Scientist: The target is a bacterial chorismate mutase, the enzyme that converts chorismate to prephenate.

Its sequence is: MDQPADLAQFRSSIDNIDAALIHILAERFRITKAVGAYKAKHGLPPADKAREAEQIERLRRLAESANLDPEFSEKFLRFIVAEVIRHHEQARS

The starting minibinder, 73 residues long, is: LERAVHRVLNDPIIHRALRRWTQRHYPGLSDRQVDRRVRRFKRNARRALRERDLVALMLKLLVANNALAEVMQ

Predicted structure:
């Protein structure tokens, strides 16, 4: 355990990471909504299982190169994919 | 987005955490080699931001989070 002042600085650094992650997710969902609108306009299906499998495999390779726990990485990927599909289904509605 | 990511990548506490994380995963590197790998990590994160490779960027931030958590243990 570092000194108390270091603890406050570490918590600030964690808060900054959290903020960056939230901003990335917000930008990701904005793009997902735009893609969903494009698919609806051009009559494309909202889900593409081959594309989803490709994205999962790409993220698995990135997680391995970063030494992230593979089980955590897959749960994270499934969350992202599920939100993309949900947004695309909402655009069709 | 850019401001939040740059705040993380420019954070000296995050930098030190990434150095220690690198030393644990690549034992035997000199201090200069460790610093070079941390600089490369940050350069790749900045490239992911520029290219809007948001998934790659998110994974880089998760590595930084794990590195910081390891320092705090």

What is the site like?

Colleague: It is mostly helical, with leucines, isoleucines and phenylalanines alongside polar and charged residues. Every structure and binding outcome here is computed, not measured. Each mutant is compared with the parent sequence, meaning the best design so far.

Scientist: Is the V8L/M58W mutant predicted to bind more tightly or more loosely than the start?

Colleague: More loosely. Both swaps enlarge hydrophobic side chains, in binder helices 1 and 4 respectively. Crowding is possible, but neither design has a reliable placement on the target, so contacts cannot explain the result.

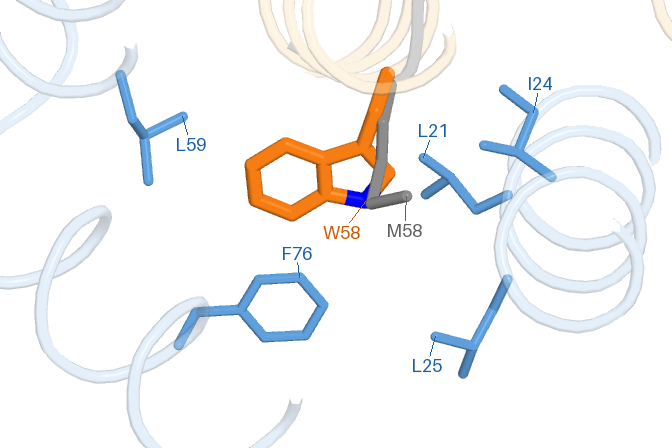
Binder swap M58W, with the old side chain gray, the new one orange, and target L21, I24, L25, L59 and F76 blue. Here and below, any dashes link polar atoms that lie close in one sampled model; the text counts only contacts that most of the models share.

Scientist: If the parent sequence acquires L62M, which way does predicted binding move?

Colleague: Probably nowhere, so the leucine stays. Methionine is similarly sized and also hydrophobic, which may make it a fair substitute in binder helix 4, though the binder's position remains uncertain.

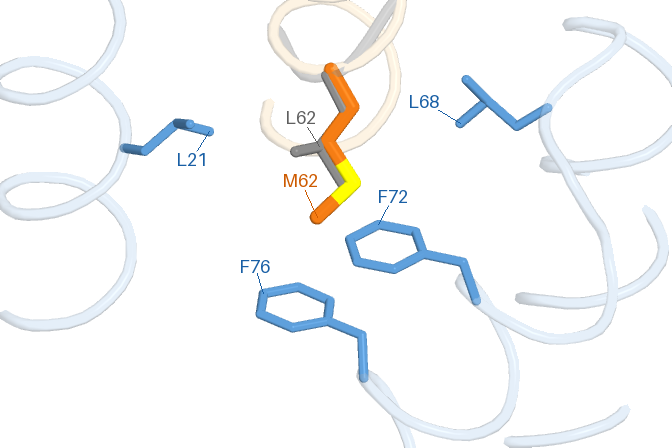
Binder swap L62M with target L21, L68, F72 and F76.

Scientist: Does L1I sacrifice predicted binding strength?

Colleague: No, it is about the same, and the parent sequence stands. This exchanges two isomers at the binder's N-terminus, a mild change, and there are no dependable contacts to compare.

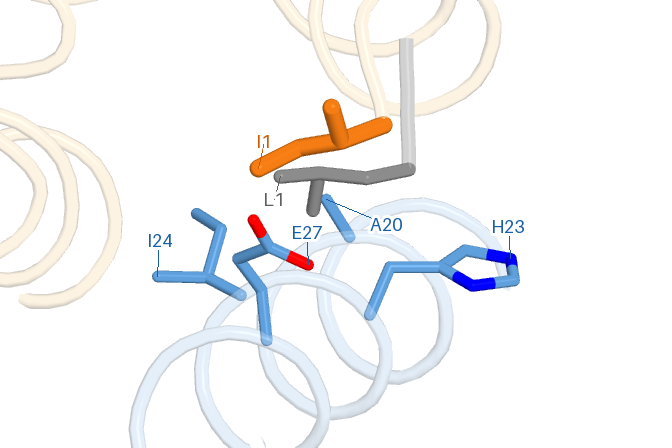
Binder swap L1I with target A20, H23, I24 and E27.

Scientist: Tighter or looser in the model after I14Y/L62Q?

Colleague: Looser. Binder helix 2 gains a bulky aromatic, while helix 4 trades a hydrophobic side chain for a polar amide. Either could be responsible, and neither design settles clearly enough on the target to say why.

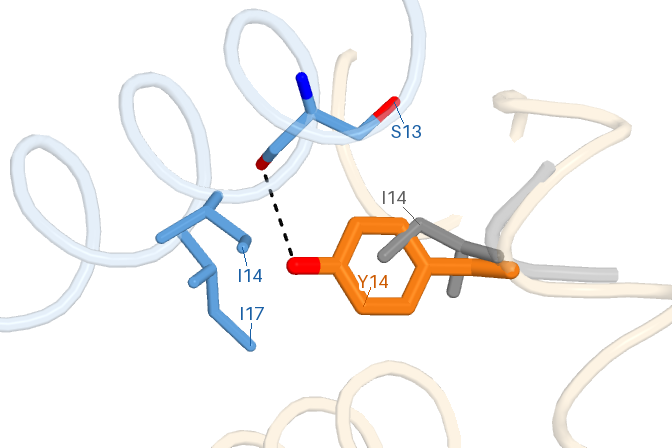
Binder swap I14Y with target S13, I14 and I17.

Scientist: Give me a call on V63G: keep, cut, or indifferent?

Colleague: Keep; predicted binding improves, and this becomes the parent sequence. The binder now takes a well-defined position, with G63 in helix 4 just grazing target A66, N67 and L68. Glycine usually costs helix stability, so I infer that removing the branched side chain compensates by letting the helix approach this stretch of the target.

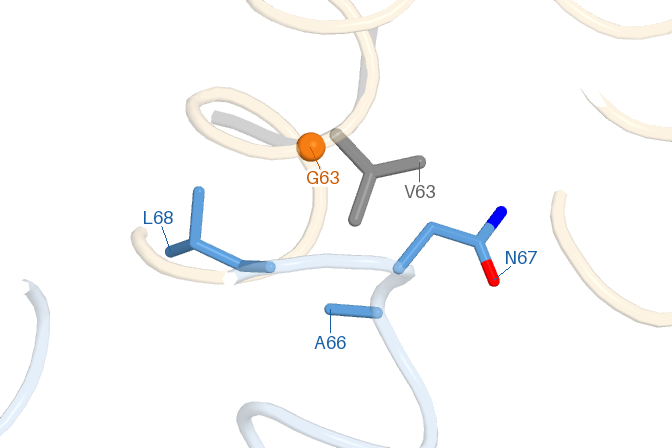
Binder swap V63G with target A66, N67 and L68.

Scientist: Is D53N expected to bind more tightly or more loosely than that parent sequence?

Colleague: More loosely. D53, in the binder loop before helix 4, forms a salt bridge with target R58. Asparagine has nearly the same shape but holds no lasting contact, which suggests that the negative charge is what matters.

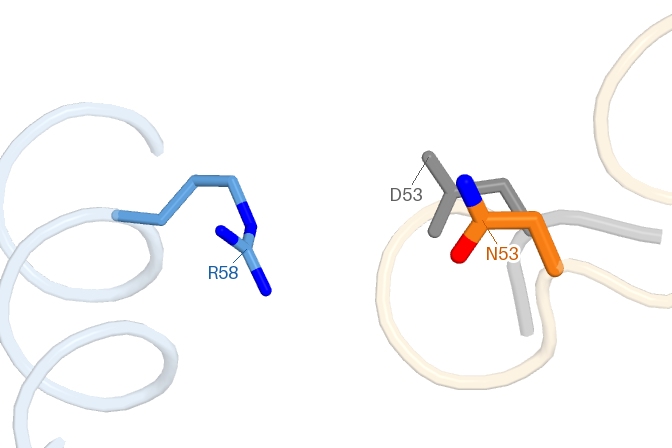
Binder swap D53N with target R58.

Scientist: Suppose the binder takes on L57F. Where does predicted binding go?

Colleague: Downward, most likely. Both side chains rest against target I24 from helix 4, but their neighbors shift. Binder V55 gains target L59, and binder M58 trades target I80 for L21. Binder L61 loses target I24, and binder M72 loses target I14. The larger ring may be unsettling the packing along the helix.

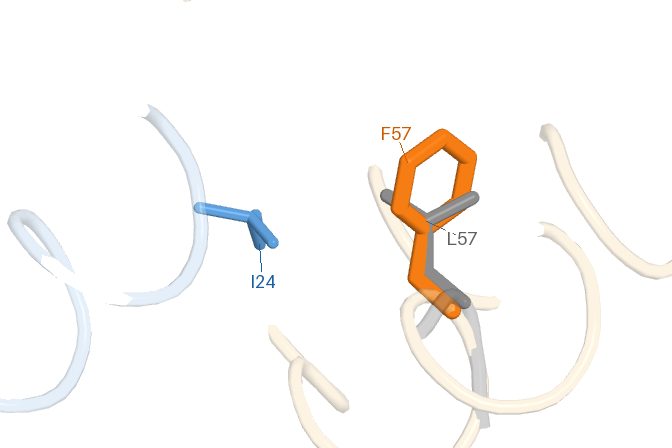
Binder swap L57F with target I24.

Scientist: Does L57G/L62V give up predicted strength?

Colleague: Yes, a great deal. In the parent sequence, binder L57 covers target I24, and binder L62 nestles among target L21, L68 and F76. With both shortened, the binder can no longer be placed reliably. Lost hydrophobic contact and a less stable helix 4 are plausible causes, but the two swaps cannot be separated.

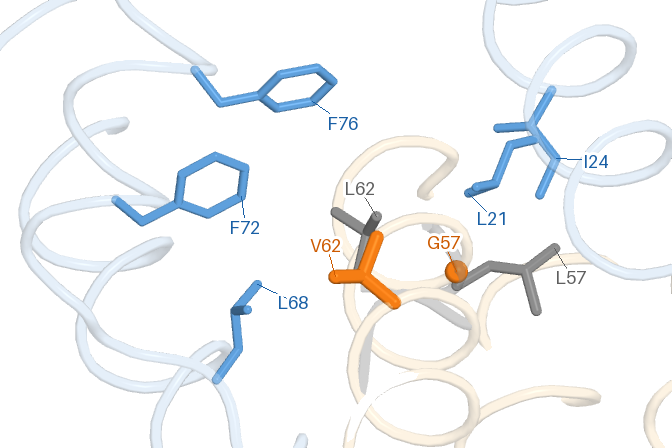
Binder swaps L57G/L62V with target L21, I24, L68, F72 and F76.

Scientist: Tighter or looser after R52K?

Colleague: Looser, by the prediction. Binder loop residue R52 makes a salt bridge with target E27, whereas lysine only brushes it. The charge is unchanged, so arginine's reach and broad hydrogen-bonding group probably make the difference.

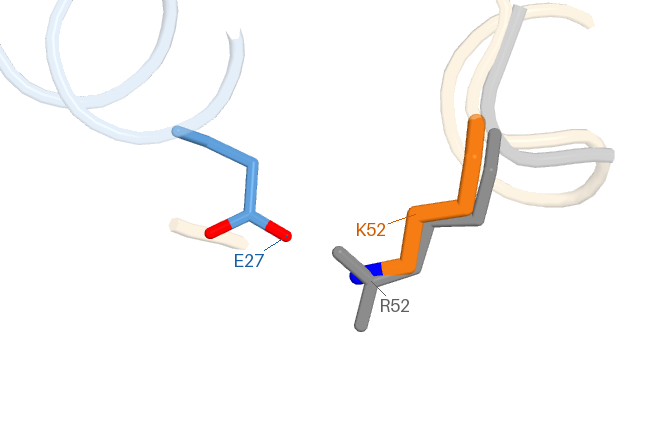
Binder swap R52K with target E27.

Scientist: Keep, cut, or indifferent on L59R/G63V?

Colleague: Cut; predicted binding is far worse, and the binder's placement becomes uncertain. Binder L59 in helix 4 normally lies against target L59 and L62, an unwelcoming surface for a charge. The other swap restores valine where glycine skims target A66, N67 and L68. Valine there is already disfavored on its own, so arginine's share is unknown.

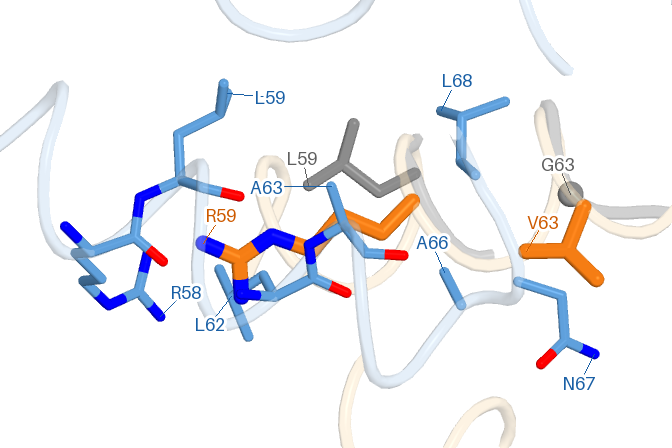
Binder swaps L59R/G63V laid onto the parent sequence's pose, with target R58, L59, L62, A63, A66, N67 and L68.

Scientist: Does the model have V55D binding more tightly or more loosely?

Colleague: More tightly, so it joins G63 in the parent sequence. Valine, near the start of binder helix 4, simply leans on target R28, while aspartate forms a salt bridge with it. That charge pairing is the likely benefit, and aspartate also tends to suit a helix's first turn.

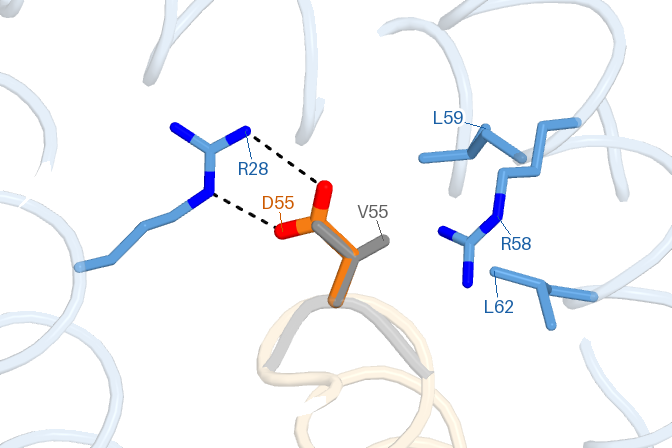
Binder swap V55D with target R28, R58, L59 and L62.

Scientist: If that sequence acquires D53P, which way does predicted binding move?

Colleague: Sharply downward. The binder loop loses its salt bridge to target R58, and proline finds no stable partner. A new contact between binder D55 and target L59 does not make up for it. Proline removes the charge, as asparagine does, but also restricts the backbone, which may explain the larger penalty.

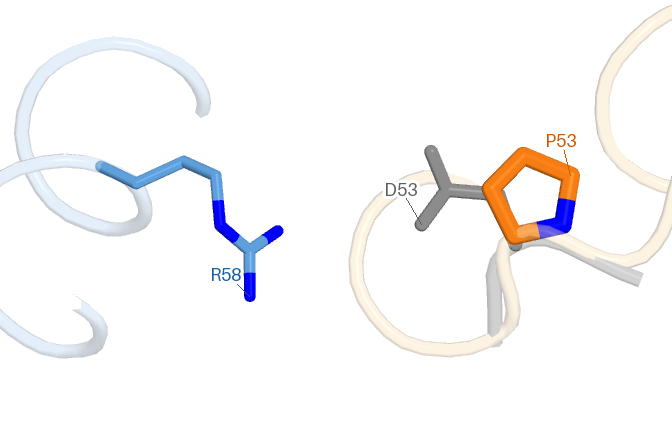
Binder swap D53P with target R58.

Scientist: Does W21Q/K60Y sacrifice predicted strength?

Colleague: No, it improves, and both swaps carry forward. In binder helix 2, Q21 keeps tryptophan's contact with target N67 and adds a hydrogen bond to it. In helix 4, K60 hydrogen-bonds to the backbone of target S65 and touches target A66; Y60 also bonds to S65 and lies against both.

Elsewhere, binder I14, L54 and D55 gain contacts with target S13, I24 and L59 respectively, while binder A56 loses target L62. The amide and ring seem to suit this partly polar edge of the site, but neither can take the credit alone.

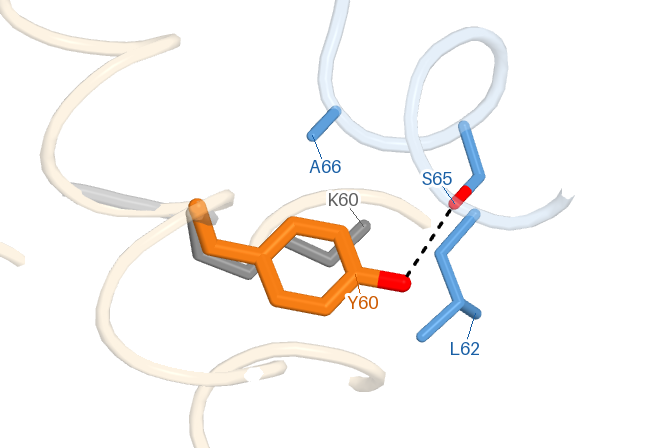
Binder swap K60Y with target L62, S65 and A66.

Scientist: Tighter or looser with L59Y?

Colleague: Much looser in the model. Binder L59 fits against target L59, L62 and L68, and tyrosine loses the L62 contact. Binder A56 picks that up, but binder L54 leaves target I24. This leucine-lined patch probably accommodates a large ring with a polar tip poorly.

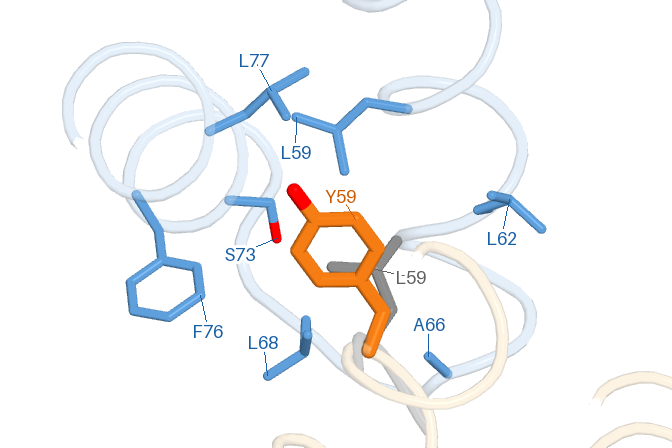
Binder swap L59Y with target L59, L62, A66, L68, S73, F76 and L77.

Scientist: What is your call on L61V: keep, cut, or indifferent?

Colleague: Indifferent; predicted binding is flat, so leucine stays. Valine reaches the same target residues from helix 4, namely A20, L21 and I24, although binder L54 loses target I24. A smaller hydrophobic side chain appears sufficient here.

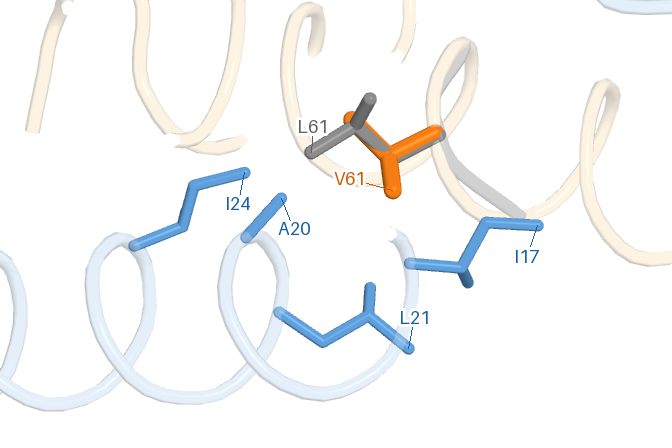
Binder swap L61V with target I17, A20, L21 and I24.

Scientist: Is L57Y predicted to hold the target more tightly or more loosely?

Colleague: More loosely. Tyrosine keeps leucine's contact with target I24. Binder R52 regains a salt bridge to target E27, and binder D55 and M58 add packing against target R28 and L21 respectively. Yet binder L61 loses target I24, just as with phenylalanine, suggesting that a ring at 57 interferes with its neighbor one turn along.

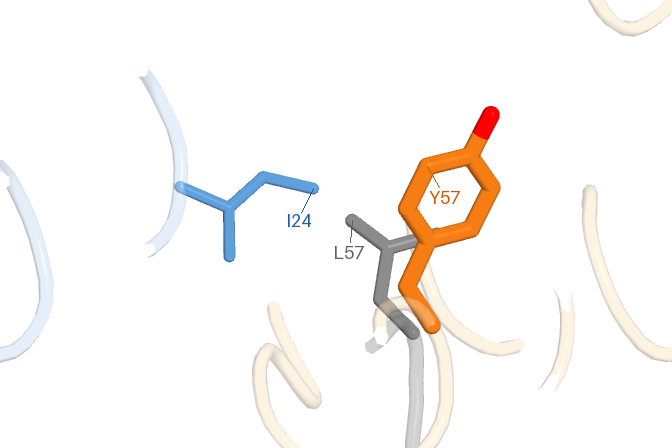
Binder swap L57Y with target I24.

Scientist: With Y60I/G63V in the parent sequence, where would predicted binding head?

Colleague: Far downward. Isoleucine gives up tyrosine's hydrogen bond to target S65 and its packing against S65 and A66. Valine, like glycine, only skims target A66 and L68. Binder Q21 also loses its hydrogen bond to target N67, and binder F41 parts from target A66 and N67. This whole edge appears to loosen, though the blame cannot be divided between the swaps.

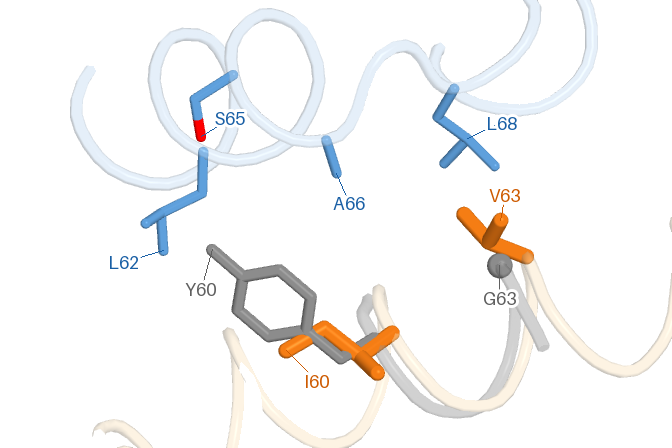
Binder swaps Y60I/G63V with target L62, S65, A66 and L68.

Scientist: Does D11A cost any predicted strength?

Colleague: Yes, it does. D11, in the loop between binder helices 1 and 2, hydrogen-bonds to target S13, which alanine hardly reaches. Binder I14, L61 and L68 also lose target I17, I24 and S13 respectively, while binder L1 gains target A20 and binder M72 gains target M1. The hydrogen bond may help keep the surrounding packing aligned.

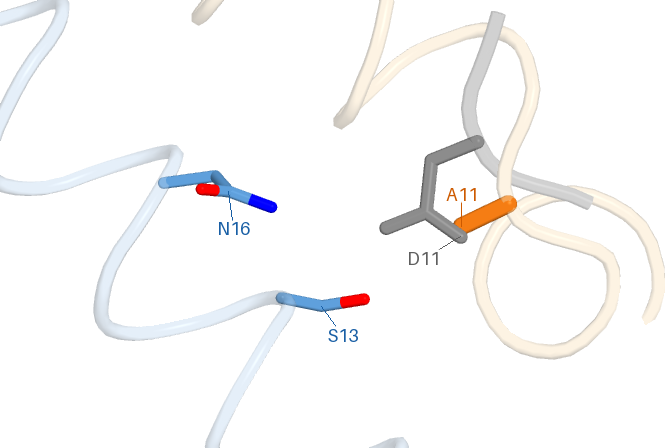
Binder swap D11A with target S13 and N16.

Scientist: Which design comes out best overall?

Colleague: The one carrying W21Q/V55D/K60Y/V63G. It is predicted to bind far better than the start, with a confidently modeled interface.

Its sequence is: LERAVHRVLNDPIIHRALRRQTQRHYPGLSDRQVDRRVRRFKRNARRALRERDLDALMLYLLGANNALAEVMQ

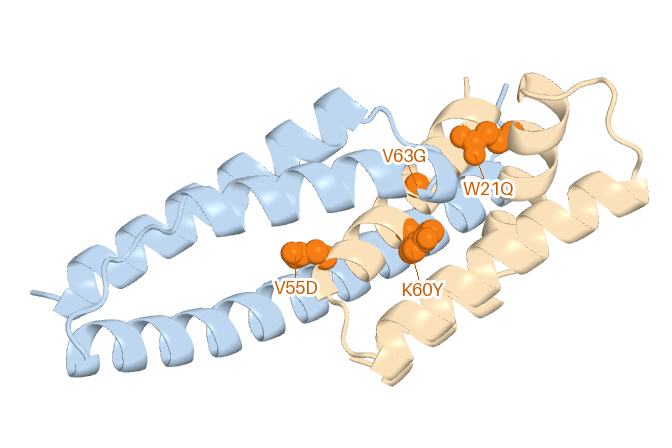
The whole final complex, with the target pale blue, the binder pale orange, and the side chains that differ from the start as orange spheres.

Scientist: So what does this target want from a binder?

Colleague: The predictions favor a hydrophobic face on binder helix 4, built from moderately sized side chains. Binder L57 covers target I24, binder L59 meets target L59, L62 and L68, and binder position 61 accepts leucine or valine. Binder M58 and L62 reach the patch around target F76, though the evidence for their importance comes from contacts and paired swaps. At binder position 63, next to target A66 and L68, glycine is preferred to valine.

Around that face, they favor matched polar partners: binder D53 for target R58, binder D55 for target R28, and binder D11 for target S13. Binder Q21 and Y60 are favored as a pair, bonding to target N67 and S65. Arginine outranks lysine at binder position 52, although its salt bridge is absent from the final model.

On the binder, the predictions argue against aromatic rings at 57 or 59, shortening 57 and 62 together, restoring valine at 63, and giving up the aspartates at 11 or 53, especially for proline at 53.